Target, a cupin type-2 domain-containing protein from Pseudomonadota: MAGLNEHGHGTWDGIEREVLTPRIERQVVNGDALMMAKLFMKKGAFVATHSHPNEQFTVILSGRLLFRYGERLEHEAEVGPGGILHLPANLPHNALCLEDAVDLDIFTPPRSDWLEPGGNRYFEREPAEPARG

Starting binder, a nanobody (VHH): QVQLQESGGGLVQPGGSLRLSCAASGRLSKNPFYSWFRQAPGKEREFVAVALPGKGRTFYADSVQGRFTVSRDDAKNTVYLQMNSLKPEDTAVYYCAIYDDDPGDDSGEYWGQGTQVTVSS

A model of the two together, with the target as the first chain:
Amino acid sequence: MAGLNEHGHGTWDGIEREVLTPRIERQVVNGDALMMAKLFMKKGAFVATHSHPNEQFTVILSGRLLFRYGERLEHEAEVGPGGILHLPANLPHNALCLEDAVDLDIFTPPRSDWLEPGGNRYFEREPAEPARG
Amino acid sequence: QVQLQESGGGLVQPGGSLRLSCAASGRLSKNPFYSWFRQAPGKEREFVAVALPGKGRTFYADSVQGRFTVSRDDAKNTVYLQMNSLKPEDTAVYYCAIYDDDPGDDSGEYWGQGTQVTVSS
């Protein structure tokens, strides 16, 4: 059950848990104007610097993440359980998992880029050697 | 176009030490993260250590805490992993990785080819 249509209730246990990398998994719940996502991250997981037009709030449910954010990544915050991070639209940010973590991300509008080719490119990847160049 | 070259792997007896190096070439931002990962045969790649930029901190997997030390030399674009008190379970291919953290448009994840570390009597 990917989302709650129109109105209703459910539990996160009923939401598909998508494996993005060996260290990062994701569950997504979509509404019309909002998206909620739970990310499950193992220690050492890294979400590379990116930005998106979606405004974001992140709540740390367990574990600890190091966020760097700002136009020059000039801000740094180590956020643990109960902590909240607000990322305005288009603000560059990244995340490093310091302790196995679960965070809750809230976006408006929903992240449509996650459905596009390459939209998950900033999550940790397998080793690769560029041919060129 | 960042290229990474690990070196320093080899065969060592239990209790011994090795120092791995990873030199980056090409265009880097001023704020990369340097990380070490390892992969033993038949196992998934696992995190070992990370060195944050600037006055950044280091973080380690529990299995290597107290035995391994990561350091960086920003002038040489090089990260090091000092491995002490080596155990057979440390046997793996060790990879360095750089997360090039330039908000302009050059954020990238770059990996080395790996260097074999074998701990055996």
């Amino acid at each position: 059950m990917a989302g709650l249509n129109e109105h209703g209730h459910g539990t996160w246990d009923g939401i598909e848990r998508e494996v993005l990398t060996p260290r990062i998994e994701r569950q997504v719940v979509n509404g019309d104007a909002l998206m909620m996502a739970k990310l499950f991250m193992k220690k050492g997981a890294f979400v590379a610097t990116h930005s998106h037009p979606n405004e974001q709030f992140t709540v740390i449910l367990s574990g600890r993440l190091l966020f760097r954010y700002g136009e020059r990544l000039e801000h740094e915050a180590e956020v643990g359980p109960g902590g909240i991070l607000h990322l305005p639209a288009n603000l560059p940010h990244n995340a490093l998992c310091l302790e196995d973590a679960v965070d809750l991300d809230i976006f408006t509008p929903p992240r449509s880029d996650w459905l596009e080719p390459g939209g998950n490119r900033y999550f940790e990847r397998e080793p690769a050697e560029p041919a060129r160049g | 176009q960042v290229q990474l070259q690990e070196s320093g792997g080899g065969l060592v007896q239990p209790g011994g030490s090795l120092r791995l190096s990873c030199a980056a070439s090409g265009r880097l931002s001023k704020n990369p993260f340097y990380s070490w990962f390892r992969q033993a045969p038949g196992k998934e790649r696992e995190f070992v250590a990370v060195a944050l930029p600037g006055k950044g901190r280091t973080f380690y997997a529990d299995s290597v805490q107290g035995r391994f030390t990561v350091s960086r030399d920003d002038a040489k674009n090089t990260v090091y992993l000092q491995m002490n008190s080596l155990k057979p379970e440390d046997t793996a291919v060790y990879y360095c990785a750089i997360y090039d953290d330039d908000p302009g448009d050059d954020s990238g994840e770059y990996w080395g080819q790996g260097t074999q570390v074998t701990v055996s009597s």

The site comprised target strands bearing Phe46, Leu66, Leu96 and Leu98, together with charged side chains and adjoining loops. The starting nanobody engaged it through all three CDRs and its framework. Numbering runs sequentially along each chain and follows no antibody scheme. All structures and binding effects were computed, and none was measured. Every change was made in the binder and compared with the current lead, initially the starting sequence.

## Design 1

The changes p.Pro103Tyr/p.Ser107Thr were both in CDR3, where Pro103 had rested against target Glu71, Arg72, Leu73 and Pro92, and Ser107 had grazed Thr49. The pair was computed to be neutral and was not retained. Tyr103 lay along target Thr49, His50 and Ser51, hydrogen-bonding to the last, and Thr107 met Arg121. Binder Asp101 lost its hydrogen bonds to target Thr49 and Asn94, possibly offsetting these gains.

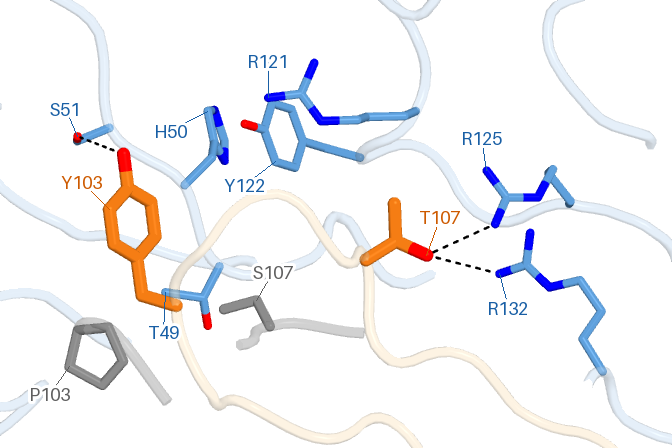
Changes p.Pro103Tyr/p.Ser107Thr near target Thr49, His50, Ser51 and Arg121, with old side chains gray, new ones orange and target residues blue. Throughout, dashed lines are the polar contacts of just the one model drawn; the text follows the consensus of the predictions, so the two can differ.

## Design 2

In p.Asn31Arg/p.Ser107Gly, CDR1 Asn31 and CDR3 Ser107 had only brushed target Arg68 and Thr49, respectively. Computed to be strongly favorable, this design became the current lead. Arg31 lay against target Arg68, formed a backbone hydrogen bond with it and also bonded to the Leu73 backbone, apparently outweighing the repulsion between two arginines. Gly107 remained peripheral, although its contribution was not isolated.

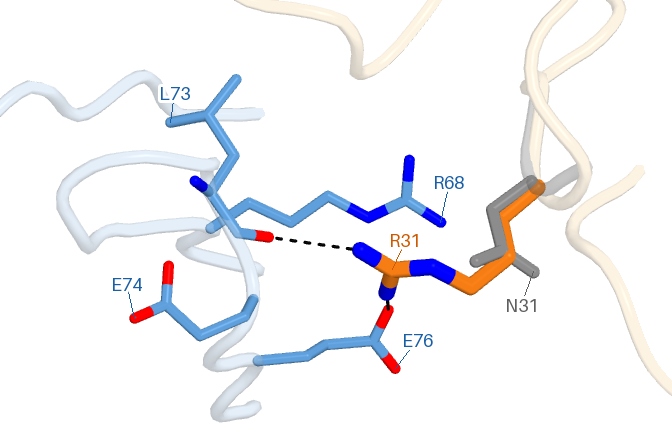
Change p.Asn31Arg with target Arg68 and Leu73, the old binder superposed on the new pose.

## Design 3

The combination p.Arg31Gln/p.Pro103Trp replaced the arginine bridging target Arg68 and Leu73 and the proline touching Arg72 and Leu73. It was computed to be unfavorable. Gln31 hydrogen-bonded to target Arg68 but not to Leu73, while Trp103 lay against Thr49, His50 and Pro92. Glutamine's shorter reach may have mattered, but either change could have been responsible.

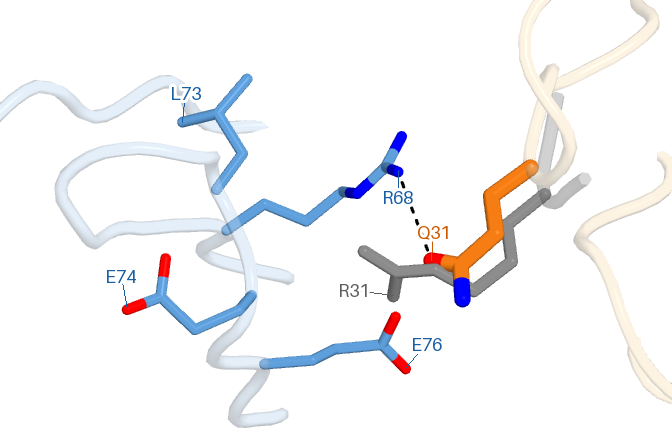
Change p.Arg31Gln near target Arg68 and Leu73.

## Design 4

Here p.Arg31Gln/p.Arg57Glu altered the same link to target Arg68 and Leu73, along with CDR2 Arg57, which had formed salt bridges with Glu76 and Glu78. The result was computed to be strongly unfavorable, and the binder could not be placed reliably. Since Gln31 had accompanied a smaller decline in design 3, repulsion between Glu57 and the target glutamates was a plausible cause.

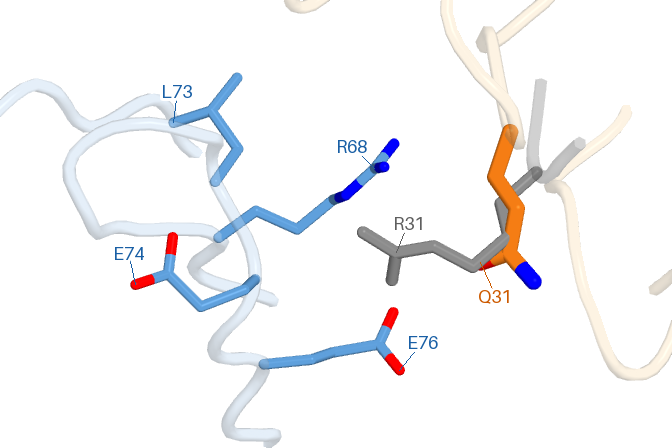
Change p.Arg31Gln with target Arg68, Leu73, Glu74 and Glu76.

## Design 5

The single change p.Leu52Glu affected a CDR2 leucine seated against target Leu66. It was computed to be highly unfavorable, yielding no dependable binding geometry. Glutamate probably suited this spot poorly because burying a carboxylate against a hydrocarbon side chain sacrifices hydration without providing a polar partner.

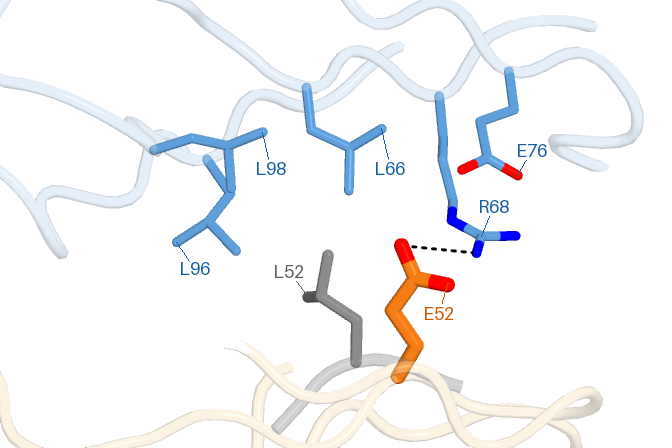
Change p.Leu52Glu near target Leu66, Leu96 and Leu98.

## Design 6

With p.Glu109Tyr, an aromatic ring replaced a CDR3 glutamate that had contacted target Phe46. The computed effect was negligible, and the current lead was kept. Tyr109 touched target Phe46 and Glu124, and binder Val50 gained contact with Leu96. The site thus seemed to accommodate a ring without rewarding it.

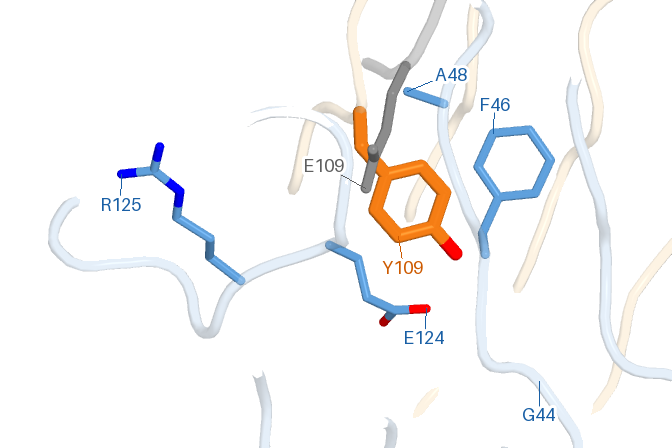
Change p.Glu109Tyr near target Phe46 and Glu124.

## Design 7

The change p.Phe33Tyr added a hydroxyl to the CDR1 ring nestled among target Leu66, Arg68 and Leu96. This was computed to be favorable and was carried forward. Tyr33 preserved those contacts and added a hydrogen bond to target Arg68. Tyrosine likely fitted because it served both the nonpolar leucines and the polar guanidinium group.

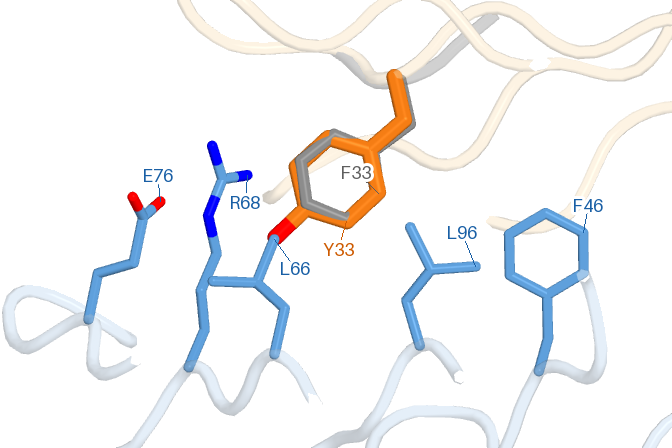
Change p.Phe33Tyr among target Phe46, Leu66, Arg68 and Leu96.

## Design 8

In p.Leu52Tyr/p.Asp106Leu, Leu52 had adjoined target Leu66, whereas CDR3 Asp106 had lacked a consistent partner. Together they were computed to be strongly unfavorable, and the arrangement of the complex became uncertain. Tyrosine may have been too bulky beside target Leu66, although an effect of Leu106 on its own loop could not be excluded.

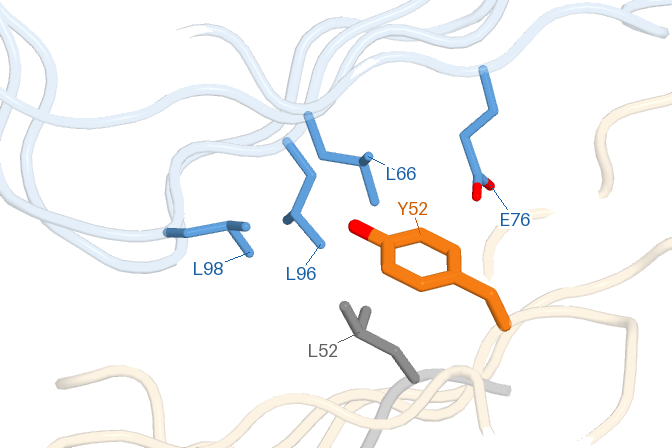
Change p.Leu52Tyr near target Leu66, Leu96 and Leu98.

## Design 9

The leucine facing target Leu66 was changed alone in p.Leu52Pro. Proline was computed to be markedly unfavorable. The binder moved, leaving Pro52 only skimming target Leu66, Arg68 and Leu96. Binder Pro53 gained a backbone hydrogen bond with target Arg68, but Arg31 lost its bonds to Arg68 and Leu73. Position 52 appeared to need leucine's reach and shape as well as nonpolar character.

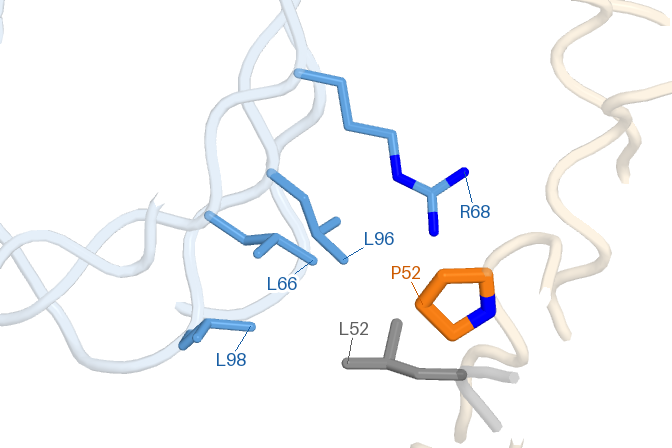
Change p.Leu52Pro near target Leu66, Arg68 and Leu96.

## Design 10

The change p.Arg31Tyr exchanged the arginine bonded to target Arg68 and Leu73 for an aromatic residue. Its effect was computed to be strongly unfavorable. In a displaced complex, Tyr31 hardly reached target Arg68, and binder Tyr33 lost its Leu66 contact and Arg68 hydrogen bond. A new salt bridge from binder Glu44 to target Lys42 did not compensate. This single change suggested that Arg31 helped position its CDR1 neighbor.

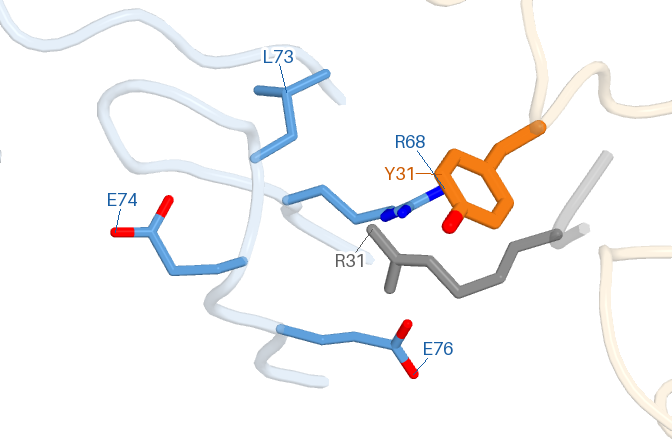
Change p.Arg31Tyr near target Arg68 and Leu73.

## Design 11

The pair p.Tyr33Glu/p.Gly107Tyr removed the ring contacting target Leu66, Arg68 and Leu96 and enlarged a glycine that had grazed Ala48 and Thr49. It was computed to be very unfavorable, with no trustworthy placement of the binder. Glutamate could in principle pair with target Arg68 but would cover the leucines poorly, and Tyr107 might also have distorted CDR3.

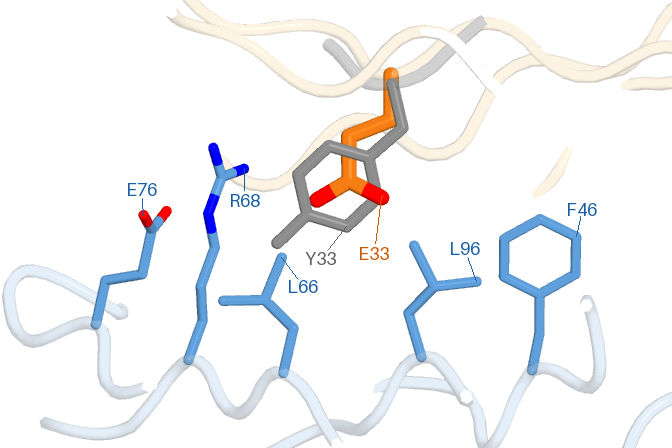
Change p.Tyr33Glu with target Leu66, Arg68 and Leu96, the variant superposed on the earlier pose.

## Design 12

In p.Tyr33Gly/p.Pro103Ser, Tyr33 had covered target Leu66, Arg68 and Leu96, and Pro103 had touched Thr49. These changes were computed to be strongly unfavorable, and no reliable complex emerged. Glycine presumably left a gap where the ring had been, while serine may have loosened CDR3.

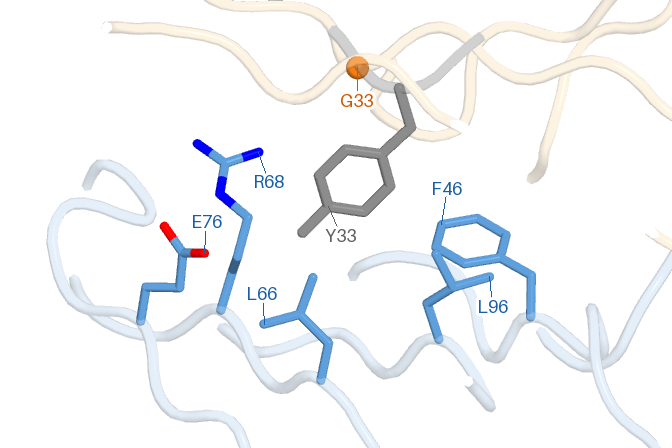
Change p.Tyr33Gly near target Leu66, Arg68 and Leu96.

## Design 13

The changes p.Tyr33Met/p.Asp106Glu replaced the tyrosine hydrogen-bonded to target Arg68 and lengthened an aspartate with no persistent target contact. The design was computed to be sharply unfavorable. Met33 touched target Phe46 instead of Leu66, Arg68 and Leu96, and binder Arg31 lost its bonds to Arg68 and Leu73. As Glu106 stayed unengaged, the likelier explanation was that a flexible chain could not stand in for the ring.

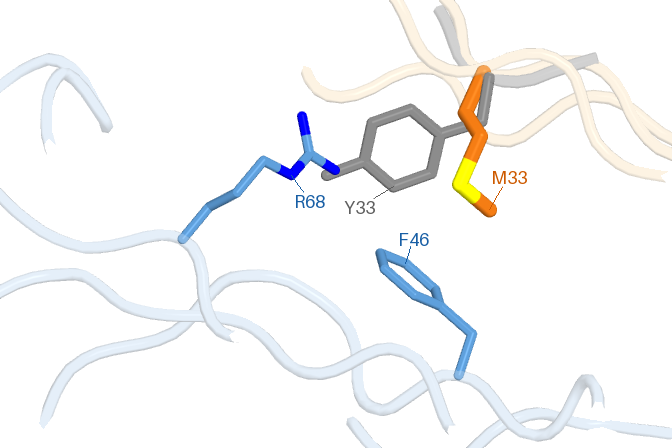
Change p.Tyr33Met with target Phe46 and Arg68, the old binder superposed on the new pose.

## Design 14

Two charges were reversed in p.Arg31Asp/p.Glu109Lys: Arg31 had linked target Arg68 and Leu73, and Glu109 had lightly touched Phe46, Glu124 and Arg125. The outcome was computed to be strongly unfavorable. Asp31, though opposite in charge to target Arg68, scarcely contacted it, and Lys109 approached the similarly charged Arg23. Lost hydrogen bonds and added repulsion may both have contributed.

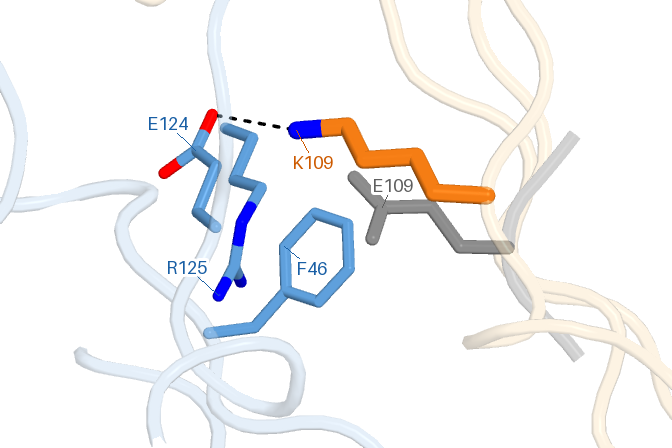
Change p.Glu109Lys near target Phe46, Glu124 and Arg125.

## Design 15

In p.Arg31Glu/p.Pro53Arg, Arg31 had bonded to target Arg68 and Leu73, while CDR2 Pro53 had been marginally in contact with Arg68. The combination was computed to be highly unfavorable. The binder settled differently, with Glu31 forming a salt bridge to target Arg68 and Arg53 finding no lasting partner. Charge pairing apparently could not replace the backbone hydrogen bonds, though losing the proline may also have disturbed CDR2.

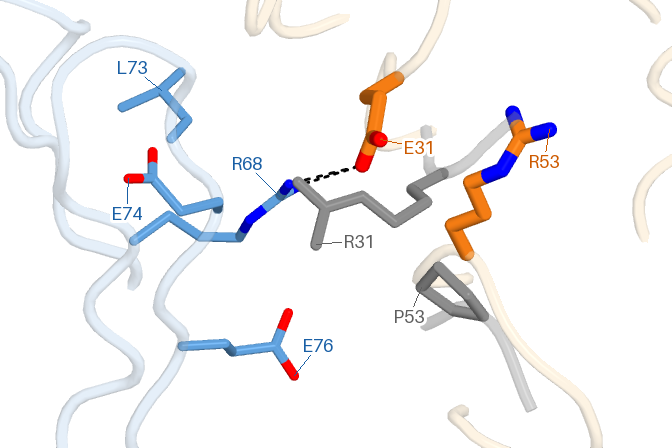
Changes p.Arg31Glu/p.Pro53Arg near target Arg68, Leu73 and Glu76.

## Design 16

Two rings were removed by p.Tyr33Asp/p.Tyr99Gly: Tyr33 from target Leu66, Arg68 and Leu96, and CDR3 Tyr99 from Phe46. This was computed to be strongly unfavorable, leaving the binding mode unresolved. Loss of aromatic cover over the nonpolar strand residues was the probable cause, but the two effects could not be separated.

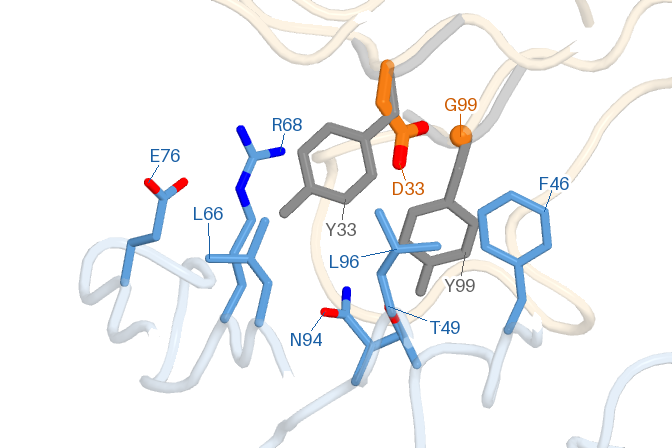
Changes p.Tyr33Asp/p.Tyr99Gly with target Phe46, Leu66, Arg68 and Leu96, the variant superposed on the earlier pose.

## Design 17

The change p.Asp101Trp replaced the CDR3 aspartate that had formed a salt bridge with target Arg68. Tryptophan was computed to be markedly unfavorable. It leaned on target Leu73, and binder Tyr33 lost contact with Leu66. The carboxylate had probably helped hold target Arg68 and offset its charge beside binder Arg31, which a neutral ring could not do.

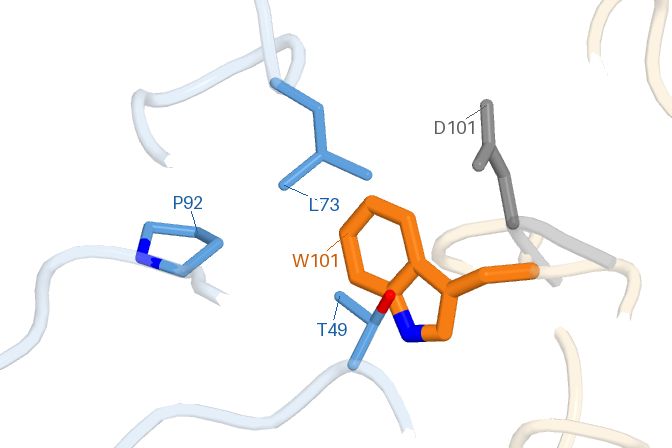
Change p.Asp101Trp with target Thr49, Leu73 and Pro92, the old binder superposed on the new pose.

## Design 18

In p.Phe59Thr/p.Glu109Val, CDR2 Phe59 had rested on target Leu98, and Glu109 had brushed Phe46, Glu124 and Arg125. The pair was computed to be favorable and became the current lead. Thr59 contacted target Lys43, Val109 sat against Phe46 and Arg125, and binder Val50 met Leu96. The compact, branched side chains may have allowed a closer fit, but neither was tested alone.

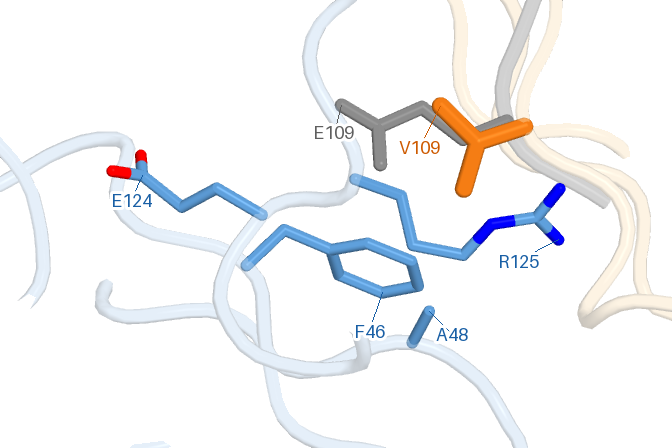
Change p.Glu109Val near target Phe46 and Arg125.

## Final design and target preferences

Design 18 was the best overall, carrying p.Asn31Arg/p.Phe33Tyr/p.Phe59Thr/p.Ser107Gly/p.Glu109Val. It was computed to be far more favorable than the start, with a confidently predicted interface.

Final sequence: QVQLQESGGGLVQPGGSLRLSCAASGRLSKRPYYSWFRQAPGKEREFVAVALPGKGRTTYADSVQGRFTVSRDDAKNTVYLQMNSLKPEDTAVYYCAIYDDDPGDDGGVYWGQGTQVTVSS

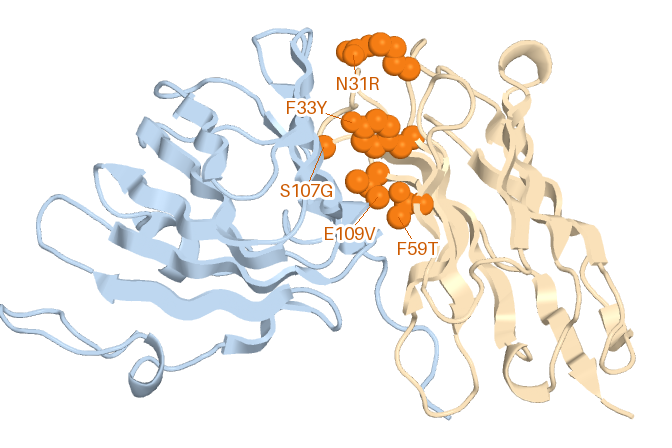
The final complex, with the target pale blue, the binder pale orange and side chains differing from the start as orange spheres.

The predictions favored a binder organized around target Arg68. Binder Arg31 supplied hydrogen bonds there and to the Leu73 backbone, Tyr33 a hydrogen-bonding ring, and Asp101 the countercharge. The adjacent nonpolar surface was covered by binder Leu52 at target Leu66, Val50 at Leu96, and Tyr33, Tyr99 and Val109 at Phe46.

Around this core, binder Arg57 paired with target Glu76 and Glu78, Asp62 with Lys43, and Asp106 with Arg125. Framework Arg45, Phe47 and Trp111 met target Arg23, Lys43 and Pro127, respectively, though these binder residues were never varied. Thr59 and Gly107 were favored only alongside other changes, as was Val109, and tyrosine at 103 or 109 brought no evident benefit.

The predictions argued most directly against glutamate or proline at binder position 52, tyrosine at 31 and tryptophan at 101. Paired changes further suggested avoiding acidic residues at 31 or 57, lysine at 109 and any loss of the ring at 33.